# Nanobody mutants against a Eubacteriales transposase

The target is "Transposase and inactivated derivatives" from Eubacteriales.

Target sequence: MHDYNTILGVIELRLSKVSYDSVQKRYRIGRSGIALIMNRYKDSGLSLDDLRQMPASKVVDLIYPKENLRHKDIPLPDFEKIHEQMIQMGKHADLSFLWIDYKKEHPNGYQLAQFYKLYRDFMVDTYGTSKTSMPVERIPGEKMYIDWL

Starting nanobody, numbered sequentially along its chain: QVQLQESGGGLVQPGSSLRLSCAASGFTTDDYSMHWVRQAPGKGPEWVSIIIVSYGAINYATSVKGRFSISRDNPSKTLYLQMNSLRPEDSAVYYCARPDPGRFGSDLWGSFPKRGQGTQVTVSS

Folding the sequences together gives this model.
């Protein structure tokens, strides 16, 4: 999470087509941090001048919404273990069984729909992502459950 | 052939009760997670409840917990959803649903591809 000056500096430099490497050196920010800032900026529909006229706290909230911080209190499932269990179950795999076990351990944990979404996000993040790729095709082992998404 | 058929919907007043039924054929419900999923007009699907008979597990969406009860009649193997204290926001088409083993979808309907035609529940004054 980066401060207001870093956010605006990154946006300004990237709009001026300064390389990712130079921006990383200037602001000591990783490549994924730059991409996050630029994606949130583009999605906002605001100009750089609009951001300069906003309160600093609102610019930070635009890039790093507090909703993500509120989710920190909900126990995150151990998706590495869940993934191993899905592979072990093979053609009998049912993510709902694993969600049931998660909810027994964490009664205030994520509900089913969000649990499925977070598992899907884990699969994309861990095994790479492409708009044209099925994330399941990159799961180690067999092809049993890779034909949807 | 996996087939599911929901029944027992209707038009009721707020505070009323209804019991939905699900008839399943082409598989045994004992070893599958069986679900109720509902969809109101103009809205996305909402997961309602799960039962896994062989695992002895039941759970509910927060919106219906304490009001709805899922069960399976052992002799007939019929799946039920008892809905008490019905509210206007419970109005939807209710589906009995099953996952395909070893798969998960990009959205809720993709995760439960085996389902019936649904039964309409309307709660209005």
């Amino acid at each position: 999470m980066h401060d207001y000056n870093t956010i605006l500096g990154v946006i300004e430099l990237r709009l001026s087509k300064v390389s990712y490497d130079s921006v990383q050196k200037r602001y000591r920010i990783g490549r994924s941090g730059i991409a996050l800032i630029m994606n949130r900026y583009k999605d906002s529909g605001l100009s750089l001048d609009d951001l300069r006229q906003m309160p600093a706290s609102k610019v930070v909230d635009l890039i790093y919404p507090k909703e993500n911080l509120r989710h920190k209190d909900i126990p995150l499932p151990d998706f590495e273990k869940i993934h191993e269990q899905m592979i072990q179950m093979g053609k009998h795999a049912d993510l709902s069984f694993l969600w049931i076990d998660y909810k027994k351990e964490h009664p205030n944990g994520y509900q089913l729909a969000q649990f499925y979404k977070l598992y899907r996000d884990f699969m994309v993040d861990t095994y790479g992502t492409s708009k044209t790729s099925m994330p399941v095709e990159r799961i180690p082992g067999e092809k049993m459950y890779i034909d949807w998404l | 052939q996996v087939q599911l058929q929901e029944s027992g919907g209707g038009l009721v007043q707020p505070g009323s009760s209804l019991r939905l039924s699900c008839a399943a054929s082409g598989f045994t419900t004992d070893d599958y997670s069986m679900h109720w999923v509902r969809q109101a007009p103009g809205k996305g699907p909402e997961w309602v409840s799960i039962i896994i008979v062989s695992y002895g597990a039941i759970n509910y969406a927060t919106s219906v917990k304490g009001r709805f009860s899922i069960s399976r009649d052992n002799p007939s193997k019929t799946l039920y959803l008892q809905m008490n204290s019905l509210r206007p926001e419970d109005s939807a088409v209710y589906y009995c649903a099953r996952p395909d083993p070893g798969r998960f979808g990009s959205d809720l309907w993709g995760s439960f591809p085996k389902r019936g035609q649904g039964t309409q529940v309307t709660v209005s004054s």

All structures and outcomes here are computed predictions, and real binding may differ.

## CDR2 and the neighbouring loops

Do p.Ile50His, p.Tyr55His and p.Arg103Asn together make this nanobody a better binder?

Result: No, it is predicted to be far worse. In the starting design, which remains the reference, CDR2 residues Ile50 and Tyr55 rest against target Ile100. Tyr55 also meets target Phe97 and hydrogen-bonds to Asp101, while CDR3 Arg103 has no steady partner. Polar histidines may cover this greasy patch poorly, but the mutant cannot be placed reliably.

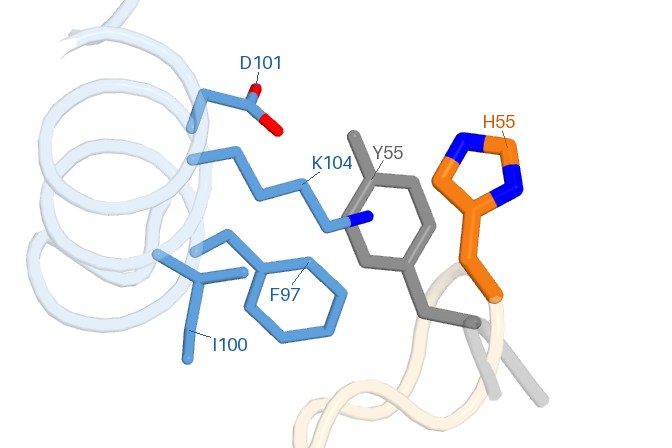
The p.Tyr55His edit overlaid on the reference pose, with the old side chain gray, the new one orange and target Phe97, Ile100, Asp101 and Lys104 blue. Each close-up shows one of several predicted models, with close polar atoms joined by dashes; only those that persist from model to model count as bonds in the text.

Is a mutant with CDR3 edits p.Gly102Tyr and p.Phe112Arg expected to keep, gain or lose binding?

Result: It is likely to lose heavily. In the reference, binder Gly102 hydrogen-bonds backbone to backbone with target Ala93, and binder Phe112 lies against target Leu112. The mutant's position is uncertain; crowding at 102 and a charge beside the leucine are both plausible costs.

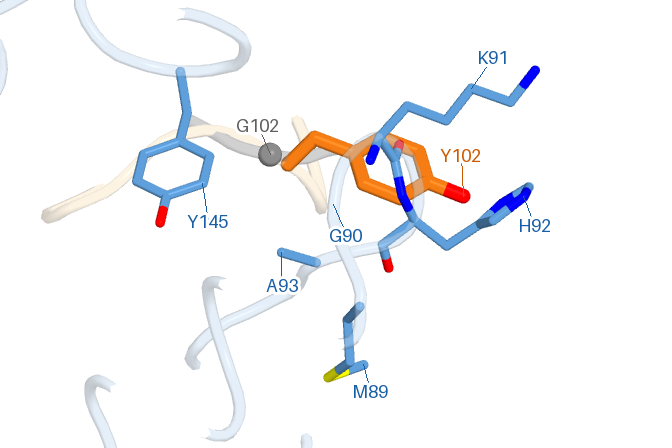
The p.Gly102Tyr edit overlaid on the reference pose near target Lys91, His92 and Ala93.

Suppose the budget covers only mutants that improve binding. Does p.Asp31Ile with p.Asp107Pro qualify?

Result: It doesn't; predicted binding falls steeply. CDR1 Asp31 only grazes target Phe97, and CDR3 Asp107 has no lasting contact, so the contacts do not explain why this mutant finds no convincing fit.

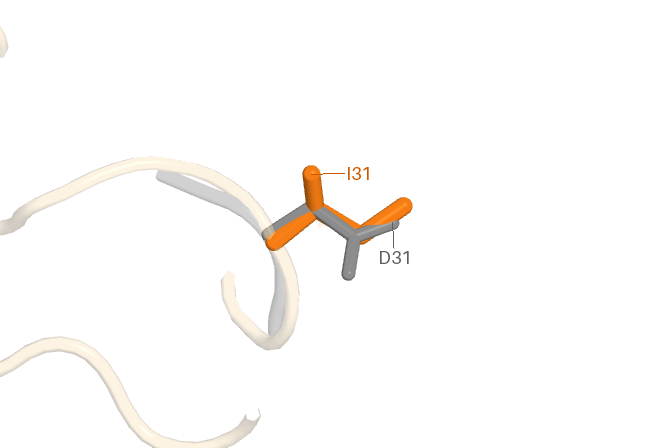
The p.Asp31Ile edit overlaid on the reference pose, with no target residue near enough to draw.

## CDR3 and the target loop around Thr132

True or false: p.Arg103Asn, p.Gly105Asp and p.Ser111Val would boost affinity.

Result: True, predicted affinity goes up, and this mutant becomes the reference. Binder positions 103 and 105 previously lack steady partners; now Asn103 brushes target Tyr116, Thr132 and Ser133, and Asp105 leans on Thr132. Binder Val111 meets target Tyr116, as serine does. The nanobody shifts, bringing its Phe104 against target Met123, Lys131 and Thr132, while its Phe112 leaves target Leu112. Better burial of Phe104 may explain the gain, though no single edit can take the credit.

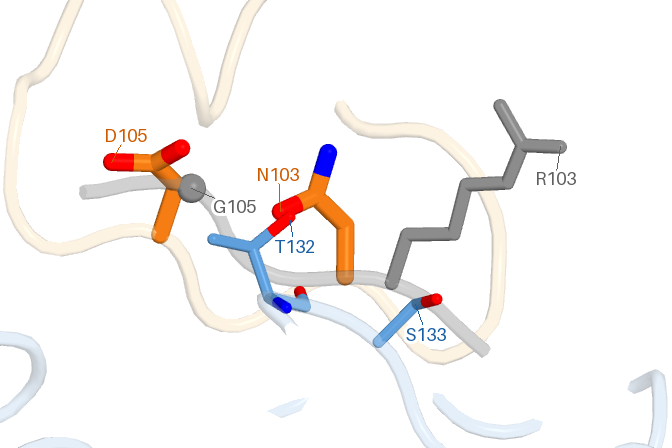
The p.Arg103Asn and p.Gly105Asp edits beside target Thr132 and Ser133, with the old binder overlaid on the new pose.

Do p.Gly102Arg, p.Asn103Pro and p.Val111Leu make a better binder?

Result: No, a much worse one is predicted. Binder Arg102 loses glycine's backbone bond to target Ala93, and Pro103 gives up asparagine's light contacts, although Leu111 still reaches target Tyr116. The pose moves, separating binder Phe104 from target Met123, Lys131 and Thr132. Removing a flexible glycine beside a new, rigid proline probably reshapes CDR3.

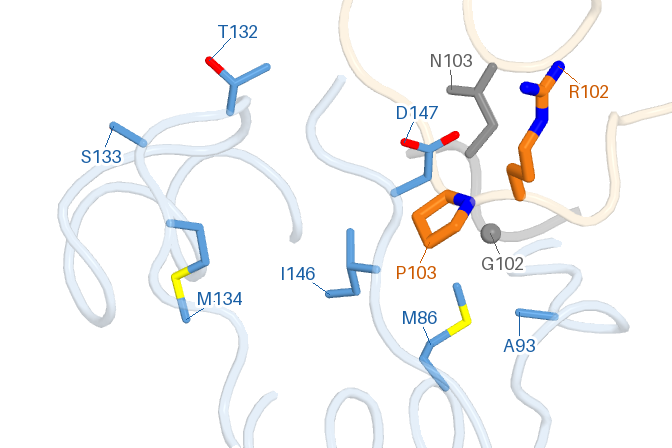
The p.Gly102Arg and p.Asn103Pro edits with target Ala93, Thr132, Ser133 and Met134.

Should p.Ile50Tyr with p.Phe104His keep, gain or lose binding?

Result: A large loss is expected, with no dependable pose. In the reference, binder Ile50 touches target Ile100, and binder Phe104 nestles among target Tyr116, Tyr119, Arg120, Met123 and the Thr132 loop. Tyrosine may be too bulky for the first site, or histidine too small and polar for the second.

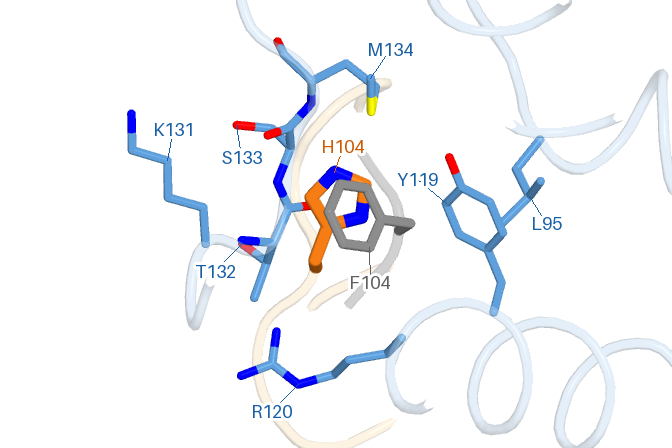
The p.Phe104His edit overlaid on the reference pose among target Tyr119, Arg120 and Thr132.

Does p.His35Tyr with p.Phe104Glu earn a place in a budget reserved for improvements?

Result: It doesn't; computed binding drops sharply, and the mutant's placement is unclear. The edits replace CDR1 His35, which hydrogen-bonds to target Ser96, and the well-packed ring at binder position 104. Burying glutamate's charge there would probably be costly, though the larger tyrosine could also interfere.

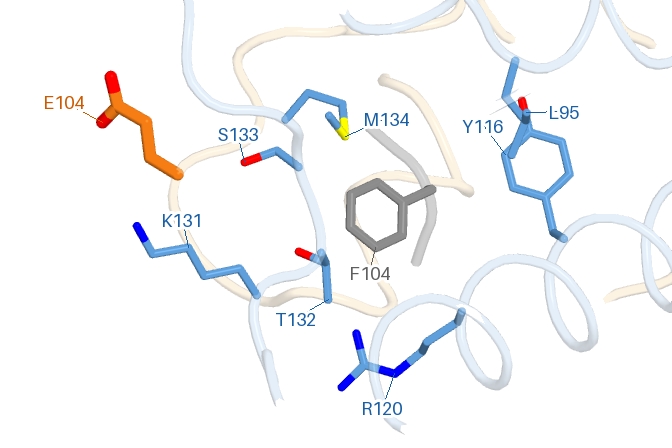
The p.Phe104Glu edit overlaid on the reference pose among target Tyr116, Arg120 and Thr132.

## The target helices carrying Phe97 and Arg120

True or false: p.Tyr55Arg with p.Ser106Val would raise affinity.

Result: True, modelled affinity rises, and both edits enter the reference. Binder Arg55 gives up tyrosine's contact with target Ile100 but keeps Phe97, and the hydrogen bond to Asp101 becomes a salt bridge. Binder Val106 touches target Arg120 as well as serine's partner, Lys117. Elsewhere, binder Ser33 gains target Phe97, Ile52 gains target Ile100, and Asp105 forms a backbone bond with target Thr132, while Leu108 leaves target Ala113. The charge pairing plausibly helps, but it is not tested alone.

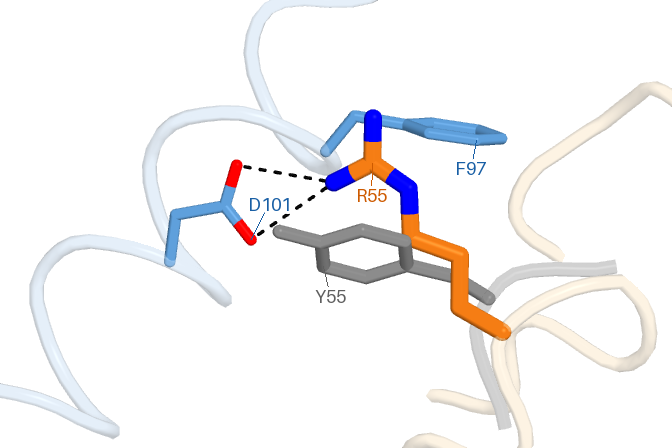
The p.Tyr55Arg edit beside target Phe97 and Asp101, with the old binder overlaid on the new pose.

Is the nanobody a better binder with p.Asp100Asn and p.Phe104Ser?

Result: No, it is predicted to be much worse. Binder position 100 skims target Ala93 either way. Binder Ser104, however, retains only target Tyr119 from phenylalanine's broad pocket, and backbone bonds from binder Ser33, Gly102 and Asp105 to target Asp94, Met134 and Thr132, respectively, disappear. This suggests that the ring anchors the surrounding interface.

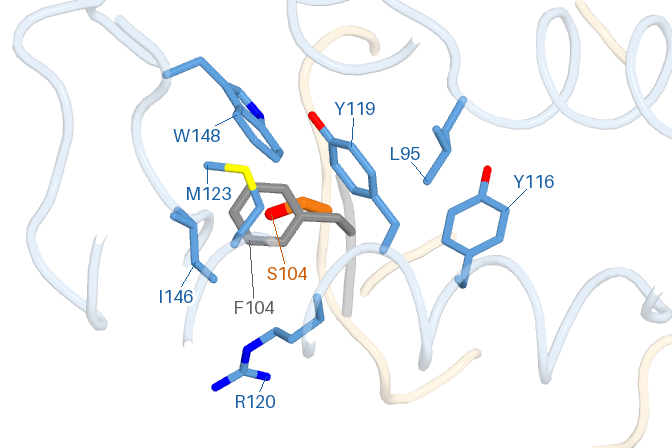
The p.Phe104Ser edit with target Tyr116, Tyr119, Arg120 and Met123.

Would p.Ser33Ile, p.Arg55Ser and p.Val111Trp be expected to keep, gain or lose binding?

Result: They are likely to lose a great deal, and no trustworthy pose emerges. Isoleucine lacks the hydroxyl with which binder Ser33 bonds to target Asp94, serine cannot replace the salt bridge to target Asp101, and tryptophan may crowd target Tyr116 where valine fits. Any of these could contribute.

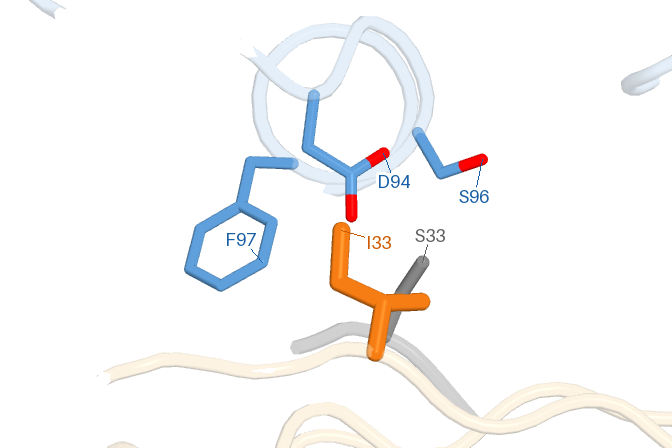
The p.Ser33Ile edit overlaid on the reference pose near target Asp94, Ser96 and Phe97.

If only stronger binders are worth making, does p.Asp105Gln with p.Val106Gln qualify?

Result: It doesn't; predicted binding goes down. Binder Gln105 stays against target Thr132 but trades the backbone-to-backbone bond for a side-chain one. Binder Gln106 keeps target Lys117 and Arg120 and adds a hydrogen bond to Asp121. Such bonds may not repay the cost of immobilizing long polar side chains and stripping their water.

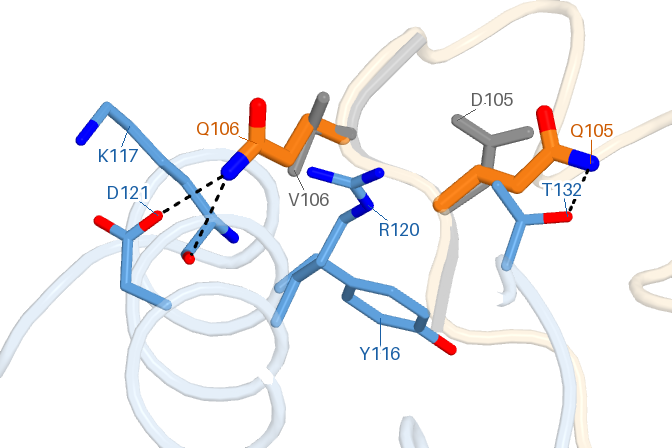
The p.Asp105Gln and p.Val106Gln edits with target Lys117, Arg120, Asp121 and Thr132.

## The CDR3 tip and its surroundings

True or false: p.Tyr32Ser, p.Gly102Arg and p.Val111Leu would strengthen binding.

Result: False; computed affinity falls a long way. Binder position 32 still grazes target Asp94 and Phe97, and 111 still meets target Tyr116. Binder Arg102 reaches target Trp148 but forfeits glycine's backbone bonds to Ala93 and Met134. Binder Phe104 exchanges target Arg120 and Met123 for Met86, and binder Ser33 loses target Phe97. A side chain at 102 may push the loop out of position.

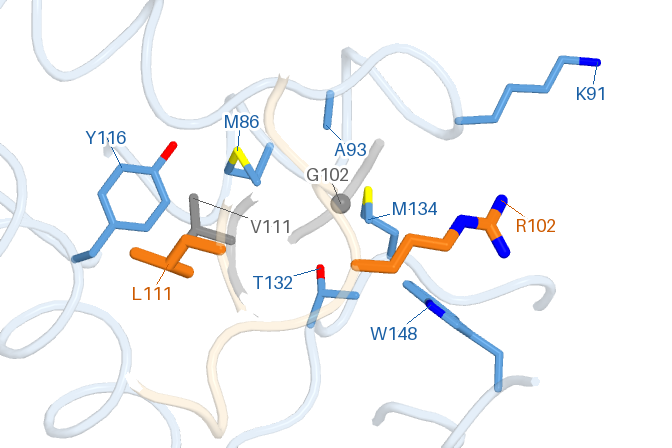
The p.Gly102Arg and p.Val111Leu edits with target Ala93, Tyr116, Met134 and Trp148.

Do p.Phe104Tyr and p.Val106Ser make this a better binder?

Result: Yes, they are predicted to, and the mutant becomes the reference. Binder Tyr104 keeps phenylalanine's contacts, reaches target Thr129 and hydrogen-bonds to the backbone of target Lys131. Binder position 106, back to serine, still touches target Lys117 and Arg120. Tyrosine seems to add a polar bond without sacrificing packing, although the two edits cannot be separated.

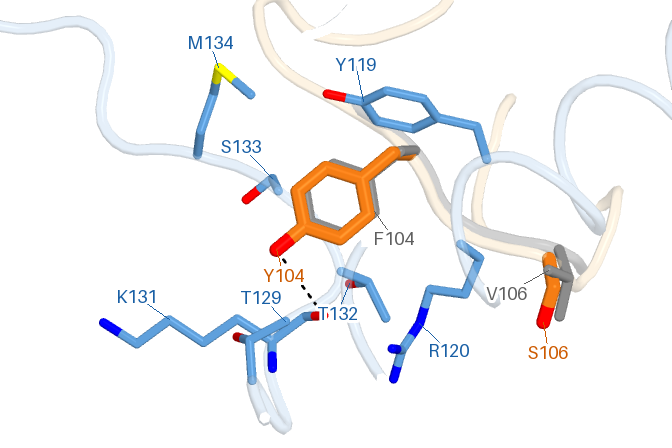
The p.Phe104Tyr and p.Val106Ser edits with target Tyr119, Arg120, Thr129 and Lys131.

Is binding expected to hold, rise or fall with p.Ser33Thr and p.Gly102Asn?

Result: It is likely to fall severely, and the mutant has no well-defined placement. Threonine keeps the hydroxyl of binder Ser33 but adds a methyl near target Asp94 and Phe97. Asparagine adds bulk where binder Gly102 bonds to target Ala93 and Met134. Either site may lack the room.

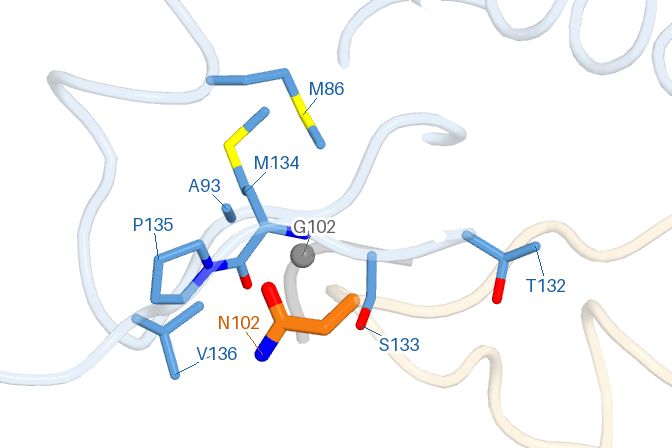
The p.Gly102Asn edit overlaid on the reference pose near target Met86, Ala93 and Met134.

With funds only for improved binding, does p.Pro101Arg with p.Tyr104Ile make the cut?

Result: It doesn't; modelled binding declines. Binder Arg101 exchanges proline's contact with target Val136 for Lys91, His92 and Ala93, bonding to the Lys91 backbone. Binder Ile104 touches only target Tyr116 and Tyr119, while binder Asp105 releases target Thr132 and Ser106 releases target Arg120. Arginine's new contacts apparently cannot offset these losses.

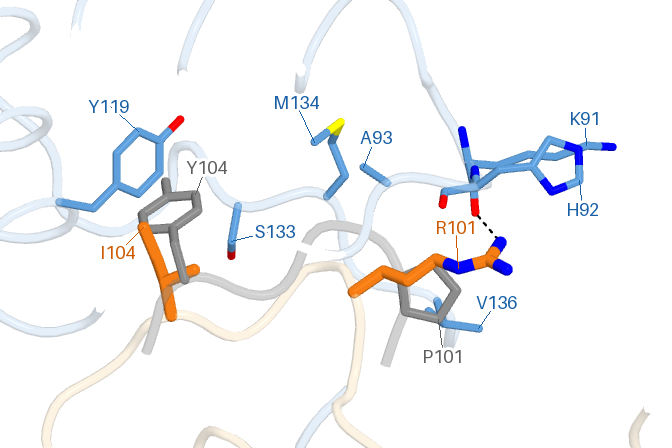
The p.Pro101Arg and p.Tyr104Ile edits near target Lys91, His92, Tyr119 and Val136, with the old binder overlaid on the new pose.

## The whole interface

The best design carries p.Tyr55Arg, p.Arg103Asn, p.Phe104Tyr, p.Gly105Asp and p.Ser111Val. It is predicted to bind far better than the start, and its interface is modelled with confidence.

Final sequence: QVQLQESGGGLVQPGSSLRLSCAASGFTTDDYSMHWVRQAPGKGPEWVSIIIVSRGAINYATSVKGRFSISRDNPSKTLYLQMNSLRPEDSAVYYCARPDPGNYDSDLWGVFPKRGQGTQVTVSS

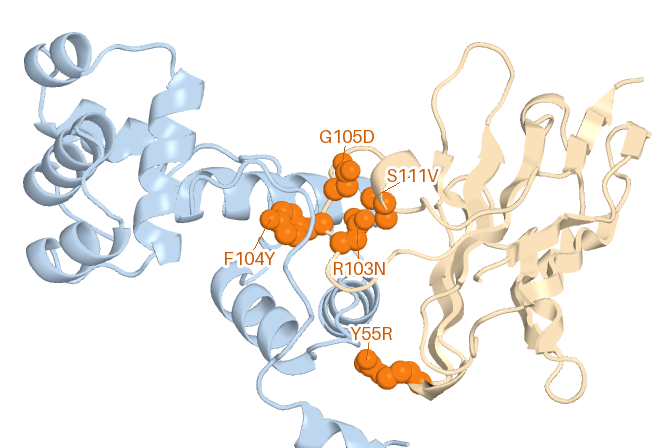
The final complex, with the target pale blue, the binder pale orange and side chains that differ from the start as orange spheres.

The predictions favor a large aromatic residue at binder position 104, preferably tyrosine, between target Tyr119, Arg120, Met123 and the Thr132 loop. On either side, binder Gly102 and Asp105 pair with the target's backbone, while compact Ser106 and Val111 lie along the helix.

At the other target helix, they favor hydrophobic cover from binder Trp47, Ile50 and Ile52 over target Phe97, Trp99 and Ile100. Polar partners flank this patch: binder Ser33 for target Asp94, and binder Arg55 for target Asp101.

They disfavor replacing binder Gly102, enlarging Ser33, making Ile50 more polar, or putting a smaller or charged residue at 104. These preferences are inferred from combined edits, and together they suggest that new contacts are a poor trade for CDR3's backbone pairing.